Interviewer: What is the target?

Designer: An Asp23/Gls24 family envelope stress response protein from Corynebacterium, possibly just one domain of it. The binder, an antibody Fv, meets a site made of strands, neighboring loops and part of a helix.

Interviewer: The target sequence is: MPATSTPRAAPPLDPVPARRAMALARALLGVDGIAALHPGLFGEVALLYPRGRVPGLRVTPGPAPRLEVHVVVDFSAYRRPLSGLAATVRDVVRESGVDLPVDVVFADGTESPVTRRPPR
The starting design is: VH: QVHLVQSGSELKKPGASVKVSCKASGYTFTGNSIKWVRQAPGQGLEWMGWIYLDDGETAYAQGFTGRFVFSLDTSVDTAFLEISSLKTEDTGIYYCATTVYEKISDDNIYIPSGAVWGRGTLVTVSS VL: QSVLTQPPSASGTPGQSVNISCSGSSSNIGENLVYWYQQLPGTAPKLLIYRNFRRSSGVPDRFSGSKSDTSASLAISGLRSEDEADYYCATTDLDTGETLFGGGTKLTVL

Predicted starting complex, target first:
């Protein structure tokens, strides 16, 4: 279940609909230096929908929602400052049609390619 | 520094209820959550689920969707686990845990740097 | 039921090396990261290894983690008496979103 927005104004029904979240996840997995989306230590980081989940993404509650993007960095493929990768993540989010400010979490790193899994 | 302080041991009879607390302090990332883990005597760790500190959203592991309820009191930064209709097999140590995040940039860039566990609350259910 | 399989016990003498295995499936270990916890007698679990092979702060380099296919391993070299503890692997199943723990391995240092 995605996070609910506040009741003060008629909020958008779904600021990140399932189709958009899945497209965003696929786009993120195509970025040089991103090995995977990260579901949190206990699987708690996901957008939840009636027919599935998109690990690695979370919309925060309140009147000023933010998108959390949790990713695994492939250090064998990425040798530049993480701030540059974060900027790329923010660009991908915007290009996917998600108009939310972004918190980037580099949740893990790997020295070799990891099997990338698209959301279900 | 993140700290989790859990309430003291509980001795209960079958059919009673218990409420275990987990007071959190020192957070640096508002999107954090409290995870609950059970350990029966002489047994391994068993994940029970989690609750987010910012909105109270919960998830429960299969097998914990009935008598177990997570809740929050944000006025005192405390998460709770309530177990109703206690059974003798509910005897065990109940841990709360959280991920430690480190902000590495003013641009809202974070890394997880570890995990913190409470010391556990022993709940004993016996007739 | 989906569980991670660990040997129930392991042993060694001081100075030796031991490996503790953790077997899972493609939907958990095969596609996600593995964590290792140490639980000393009478204490809460402590995160030793996160993200397959990275040591938590303060963990000696004689502890190391690895992962291959659907299995993971915790290696402890130069065993010491203070390493006597229960060790658990953990991961998240990406199909269910649930956390899985291994059954635990009791390490005895003789």
How are changes judged?

Designer: Every structure and outcome comes from computer prediction, with nothing measured at the bench. Numbering runs sequentially along each chain. Binder residues carry VH or VL, and unlabelled residues are the target's.

Interviewer: What does VH E57K + VL T92V do, in CDR-H2 and CDR-L3?

Designer: It is predicted to strengthen binding and becomes the working design. VL T92 touches P39 and hydrogen-bonds to the G43 backbone. Valine gives up that bond but adds F42 to its packing, plausibly suiting this nonpolar patch. VH E57 only grazes L48, and lysine finds no lasting partner. Neither mutation can take sole credit.

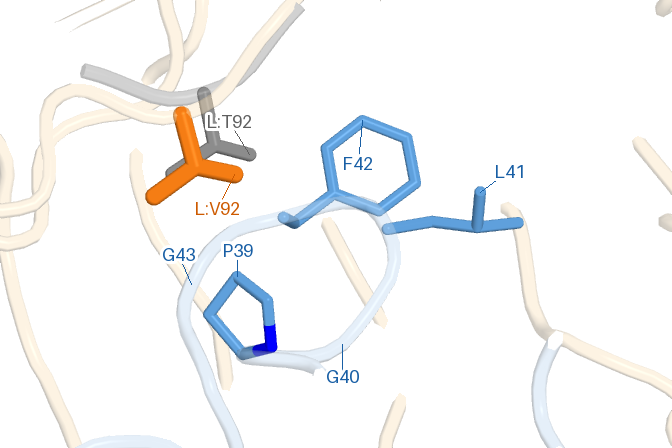
VL T92V beside P39, F42 and G43, with the old side chain gray, the new one orange and target residues blue. In every panel, a dashed line is a polar contact in that particular model; the description keeps to bonds found in a majority of the models.

Interviewer: And VL L94Y, also in CDR-L3?

Designer: That is computed to be unfavorable. Tyrosine keeps leucine's contacts with P39 and P55 and adds a backbone hydrogen bond to R53. However, VH W47 loses F42, VL N32 loses P39 and VL L33 loses V72, so the larger ring may disturb the surrounding fit.

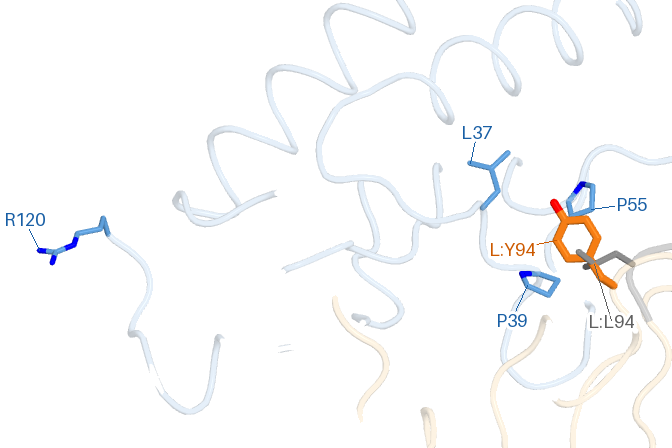
VL L94Y with P39 and P55.

Interviewer: What about VH D54G + VH K57A in CDR-H2?

Designer: The pair is predicted to weaken binding sharply, and no reliable complex emerges. VH D54 forms a salt bridge with R58 and rests against P61, while VH K57 has no stable contact. Losing the aspartate is the likelier cause, though this candidate doesn't isolate it.

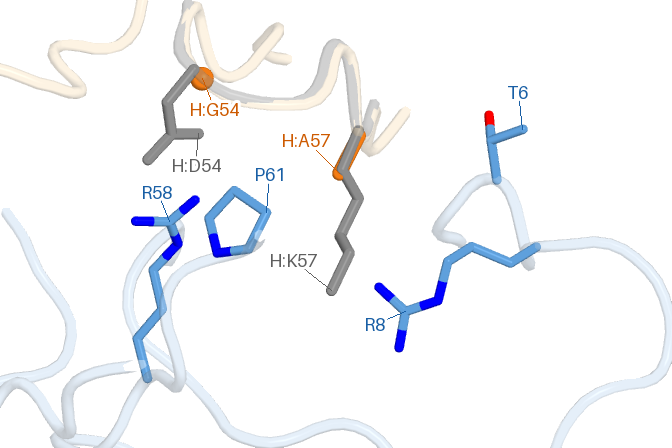
VH D54G + VH K57A laid onto the earlier pose, with R58 and P61.

Interviewer: How does VH D54E + VL R51P fare?

Designer: It is computed to be unfavorable. Glutamate keeps the charge and the P61 contact, yet both it and VH D55 lose their bridges to R58, so side-chain length may matter. In CDR-L2, proline sits against D108, which arginine only brushes, but it could also constrain the loop.

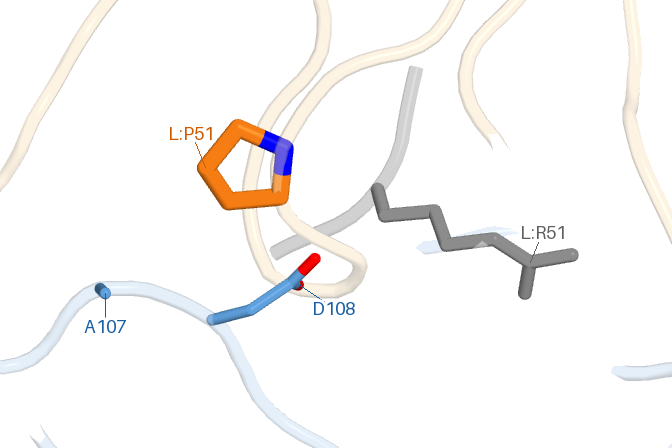
VL R51P near A107 and D108, with the old binder laid onto the new pose.

Interviewer: What happens with VL L33Y in CDR-L1?

Designer: It is predicted to weaken binding greatly. Leucine lies against V72 and D108, and tyrosine retains only V72. VL Y35 loses its hydrogen bond to D108, and VL N32 and VL V92 come off P39. The ring may be too bulky here.

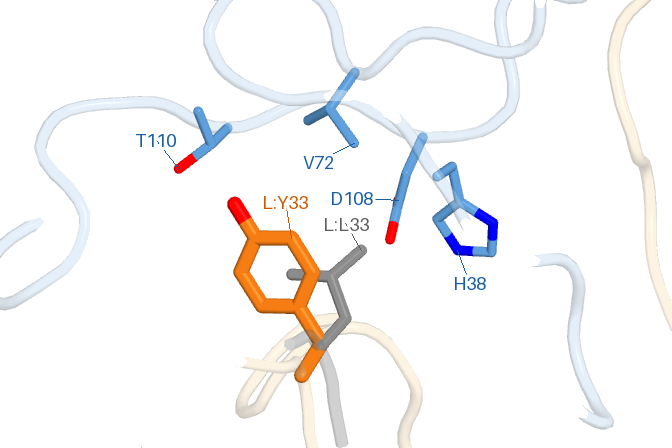
VL L33Y with H38, V72 and D108.

Interviewer: And VH F29I + VL D95S, in CDR-H1 and CDR-L3?

Designer: This pair is computed to be favorable, and both mutations carry forward. Isoleucine gives up phenylalanine's contact with E68. Serine just reaches R53, where aspartate has no consistent partner, and VH Y101 gains packing against H70. These small changes don't clearly explain the result.

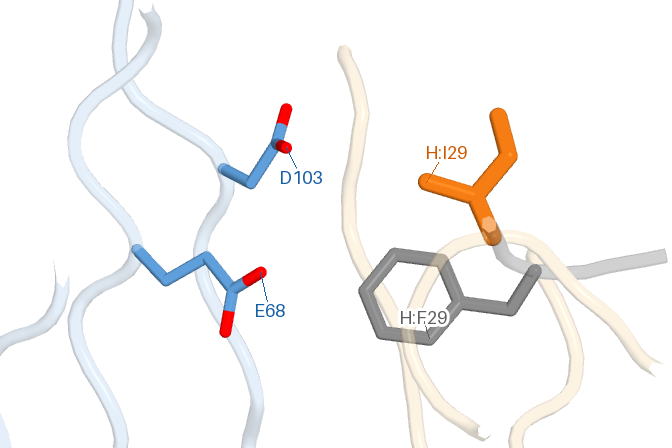
VH F29I with E68 and D103.

Interviewer: What does VH T99D + VL R51M bring?

Designer: It is predicted to weaken binding severely. In CDR-H3, threonine lightly touches L41 and E44; aspartate packs against L41 but puts a negative charge beside E44. VL R51 by now hydrogen-bonds with D108 and G109 and pairs with E111, whereas methionine merely leans on D108. Repulsion and lost polar contacts could both contribute.

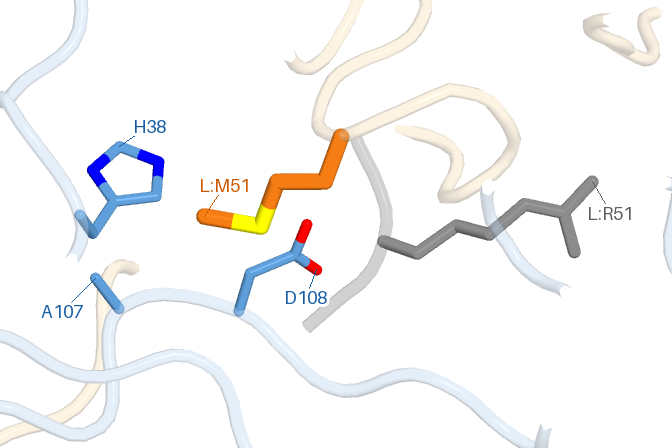
VL R51M near H38, A107 and D108, with the old binder laid onto the new pose.

Interviewer: How about VH Y110I + VL V92L?

Designer: The candidate is computed to be highly unfavorable, with no trustworthy pose. VH Y110, in CDR-H3, covers D103 and V105 while its backbone pairs with V104 and F106 like an extra strand. Isoleucine may support that arrangement poorly, or leucine may crowd valine's place among P39, F42 and G43.

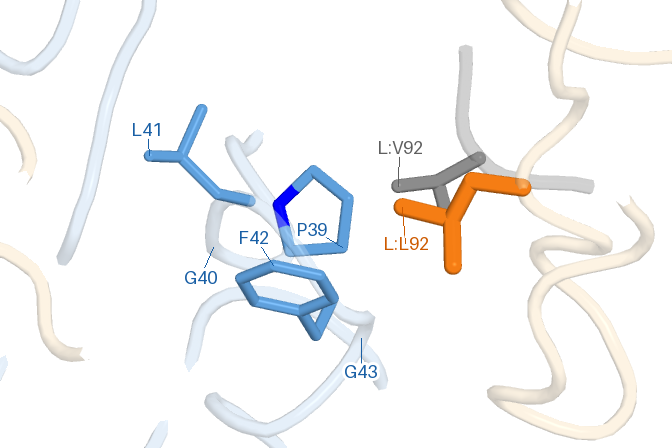
VL V92L with P39, F42 and G43.

Interviewer: And VL Y35S + VL F53M, in CDR-L1 and CDR-L2?

Designer: Together they are predicted to weaken binding considerably. VL Y35 hydrogen-bonds to H38 and D108 and packs against L41, which short serine scarcely reaches. VL F53 sits among the hydrophobic F75, L82 and F106, and methionine holds none of them. Either loss could matter.

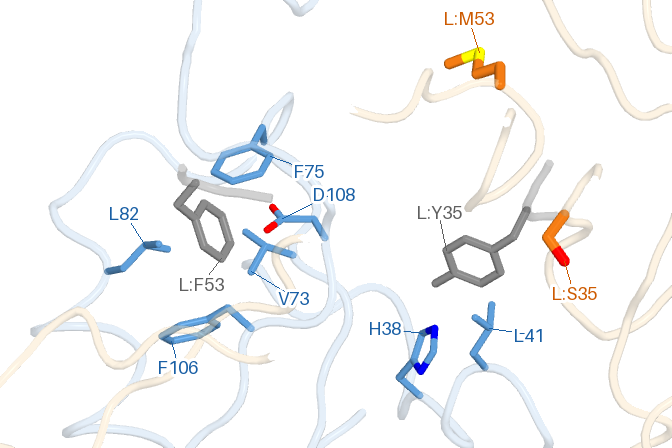
VL Y35S + VL F53M with H38, L41, F75, L82, F106 and D108.

Interviewer: What about VH D54Q + VL L94D?

Designer: That is computed to be very unfavorable, and the complex cannot be placed reliably. Glutamine lacks the charge that pairs with R58, while aspartate replaces a leucine lying against the nonpolar rings of P39 and P55. The two effects can't be separated.

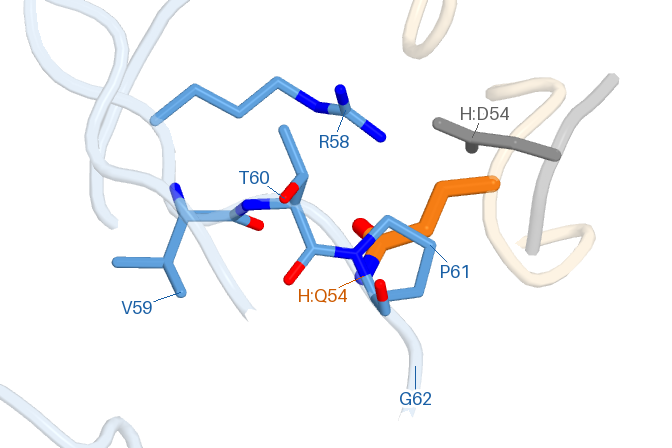
VH D54Q laid onto the earlier pose, with R58 and P61.

Interviewer: What comes of VH I109L + VH Y110E in CDR-H3?

Designer: The pair is predicted to weaken binding drastically, leaving no dependable pose. VH I109 fits against S83, A86 and F106, and leucine branches differently. Glutamate replaces the ring over D103 and V105 with an acid that D103 would probably repel. Either might unsettle the strand pairing.

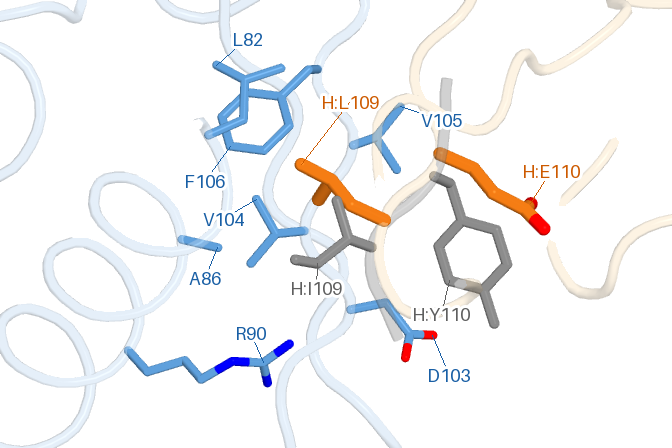
VH I109L + VH Y110E laid onto the earlier pose, with A86, D103, V105 and F106.

Interviewer: And the framework mutation VL Y50E?

Designer: It is predicted to leave binding about the same, and the working design keeps tyrosine. Both side chains only skim D108. VL R51 loses a backbone hydrogen bond to D108, with little apparent cost.

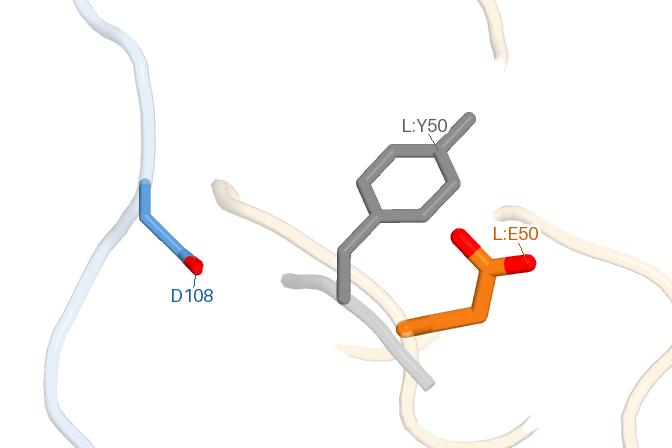
VL Y50E beside D108.

Interviewer: How does VL Y35W + VL F53V do?

Designer: It is computed to be strongly unfavorable. The pose shifts, and tryptophan keeps L41 but loses tyrosine's hydrogen bonds to H38 and D108. Valine, like methionine earlier, has no hold on F75, L82 or F106. Since both positions again change together, their shares are unknown.

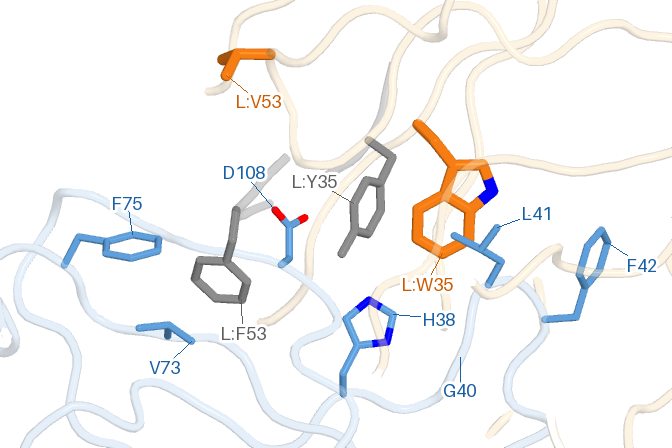
VL Y35W + VL F53V with H38, L41, F75 and D108.

Interviewer: What about VH D54E + VL L33F?

Designer: This is predicted to weaken binding heavily, and no convincing complex forms. Glutamate lengthens the acid facing R58, and phenylalanine puts a ring where leucine meets V72 and D108. Given the tyrosine result at VL 33, bulk is a suspect, but glutamate may contribute.

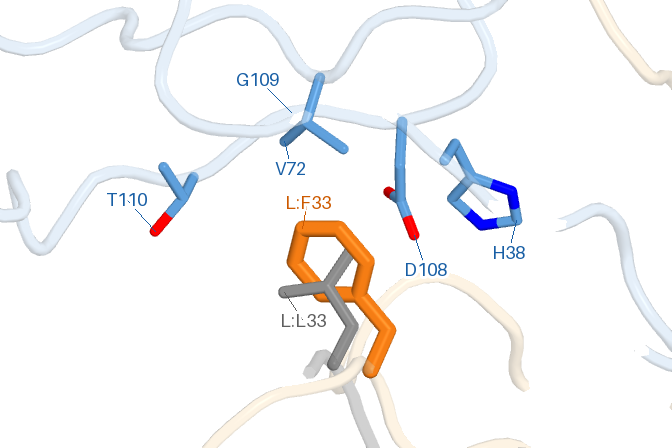
VL L33F with H38, V72 and D108.

Interviewer: And VL G30K in CDR-L1?

Designer: It is computed to be markedly unfavorable. Neither residue makes lasting contact with the target, so the effect looks indirect. VL N32 loses P39, VL L33 loses V72 and VL Y35 loses its hydrogen bond to D108. Glycine may permit a loop shape that lysine resists.

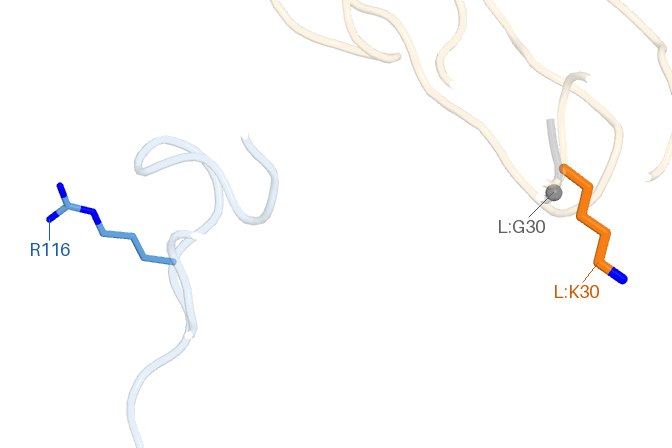
VL G30K with R116.

Interviewer: What does VH P112E do in CDR-H3?

Designer: It is predicted to strengthen binding and joins the working design. Proline packs against A107. Glutamate instead packs against H38 and hydrogen-bonds to it, and its backbone bonds with that of F106. Unlike proline, it has a backbone NH to donate, which probably extends the strand pairing. The pose shifts, and these gains seem to outweigh VL Y35 losing its bonds to H38 and D108.

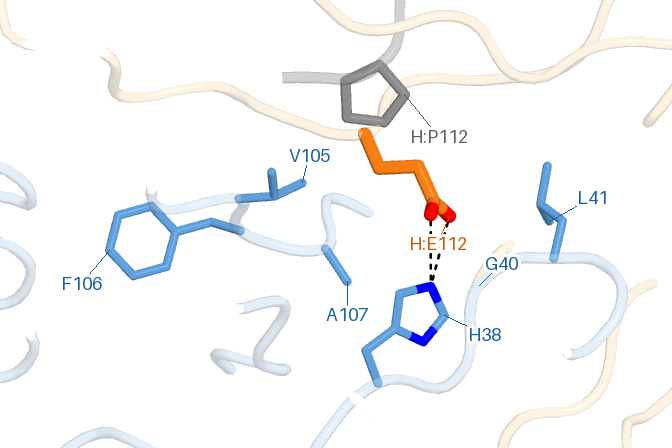
VH P112E with H38, F106 and A107.

Interviewer: And VH D54Y in CDR-H2?

Designer: Tyrosine is computed to be unfavorable, so aspartate stays. The ring rests on P61 and G62 but cannot form a salt bridge with R58. VH D55 loses its bridge too, and VH Y52 leaves E44 for T60. The added packing apparently fails to repay those losses.

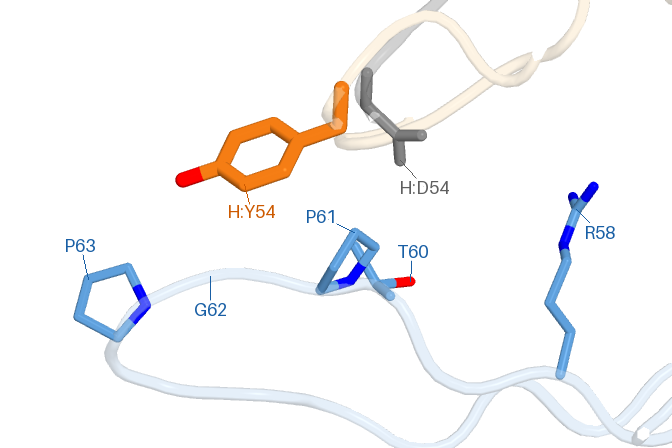
VH D54Y with R58, T60, P61 and G62.

Interviewer: Which design comes out best overall?

Designer: The one carrying VH F29I + VH E57K + VH P112E + VL T92V + VL D95S. It has a confidently modelled interface and is predicted to bind far more strongly than the start.
Its sequence is: VH: QVHLVQSGSELKKPGASVKVSCKASGYTITGNSIKWVRQAPGQGLEWMGWIYLDDGKTAYAQGFTGRFVFSLDTSVDTAFLEISSLKTEDTGIYYCATTVYEKISDDNIYIESGAVWGRGTLVTVSS VL: QSVLTQPPSASGTPGQSVNISCSGSSSNIGENLVYWYQQLPGTAPKLLIYRNFRRSSGVPDRFSGSKSDTSASLAISGLRSEDEADYYCATVDLSTGETLFGGGTKLTVL

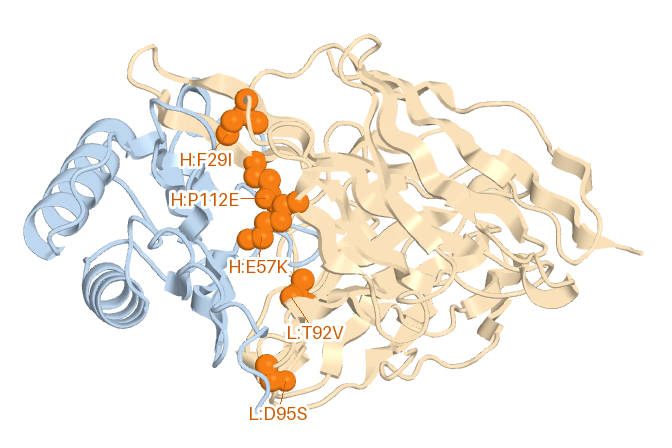
The final complex, with the target pale blue, the binder pale orange and side chains that differ from the start as orange spheres.

Interviewer: What does this target want from a binder?

Designer: The predictions favor a CDR-H3 whose backbone pairs with V104 and F106. VH N108 hydrogen-bonds to D103, hydrophobic VH I109 meets A86 and F106, aromatic VH Y110 covers V105, and glutamate at VH 112 reaches H38.

They also favor nonpolar packing around P39, L41 and F42, supplied by VH W47, VL Y35, VL V92 and VL L94. Charges are best matched, with VH K35 facing E44 and short acids at VH 54 and VH 55 facing R58. Every candidate that replaces VH D54 fares worse, although only tyrosine is tried alone.

The predictions argue against rings at VL 33, tyrosine at VL 94 and lysine in place of VL G30. Less certainly, because the evidence comes from paired mutations, they discourage an acid beside E44 at VH 99, replacing VH Y110, and exchanging VL Y35 and VL F53 together.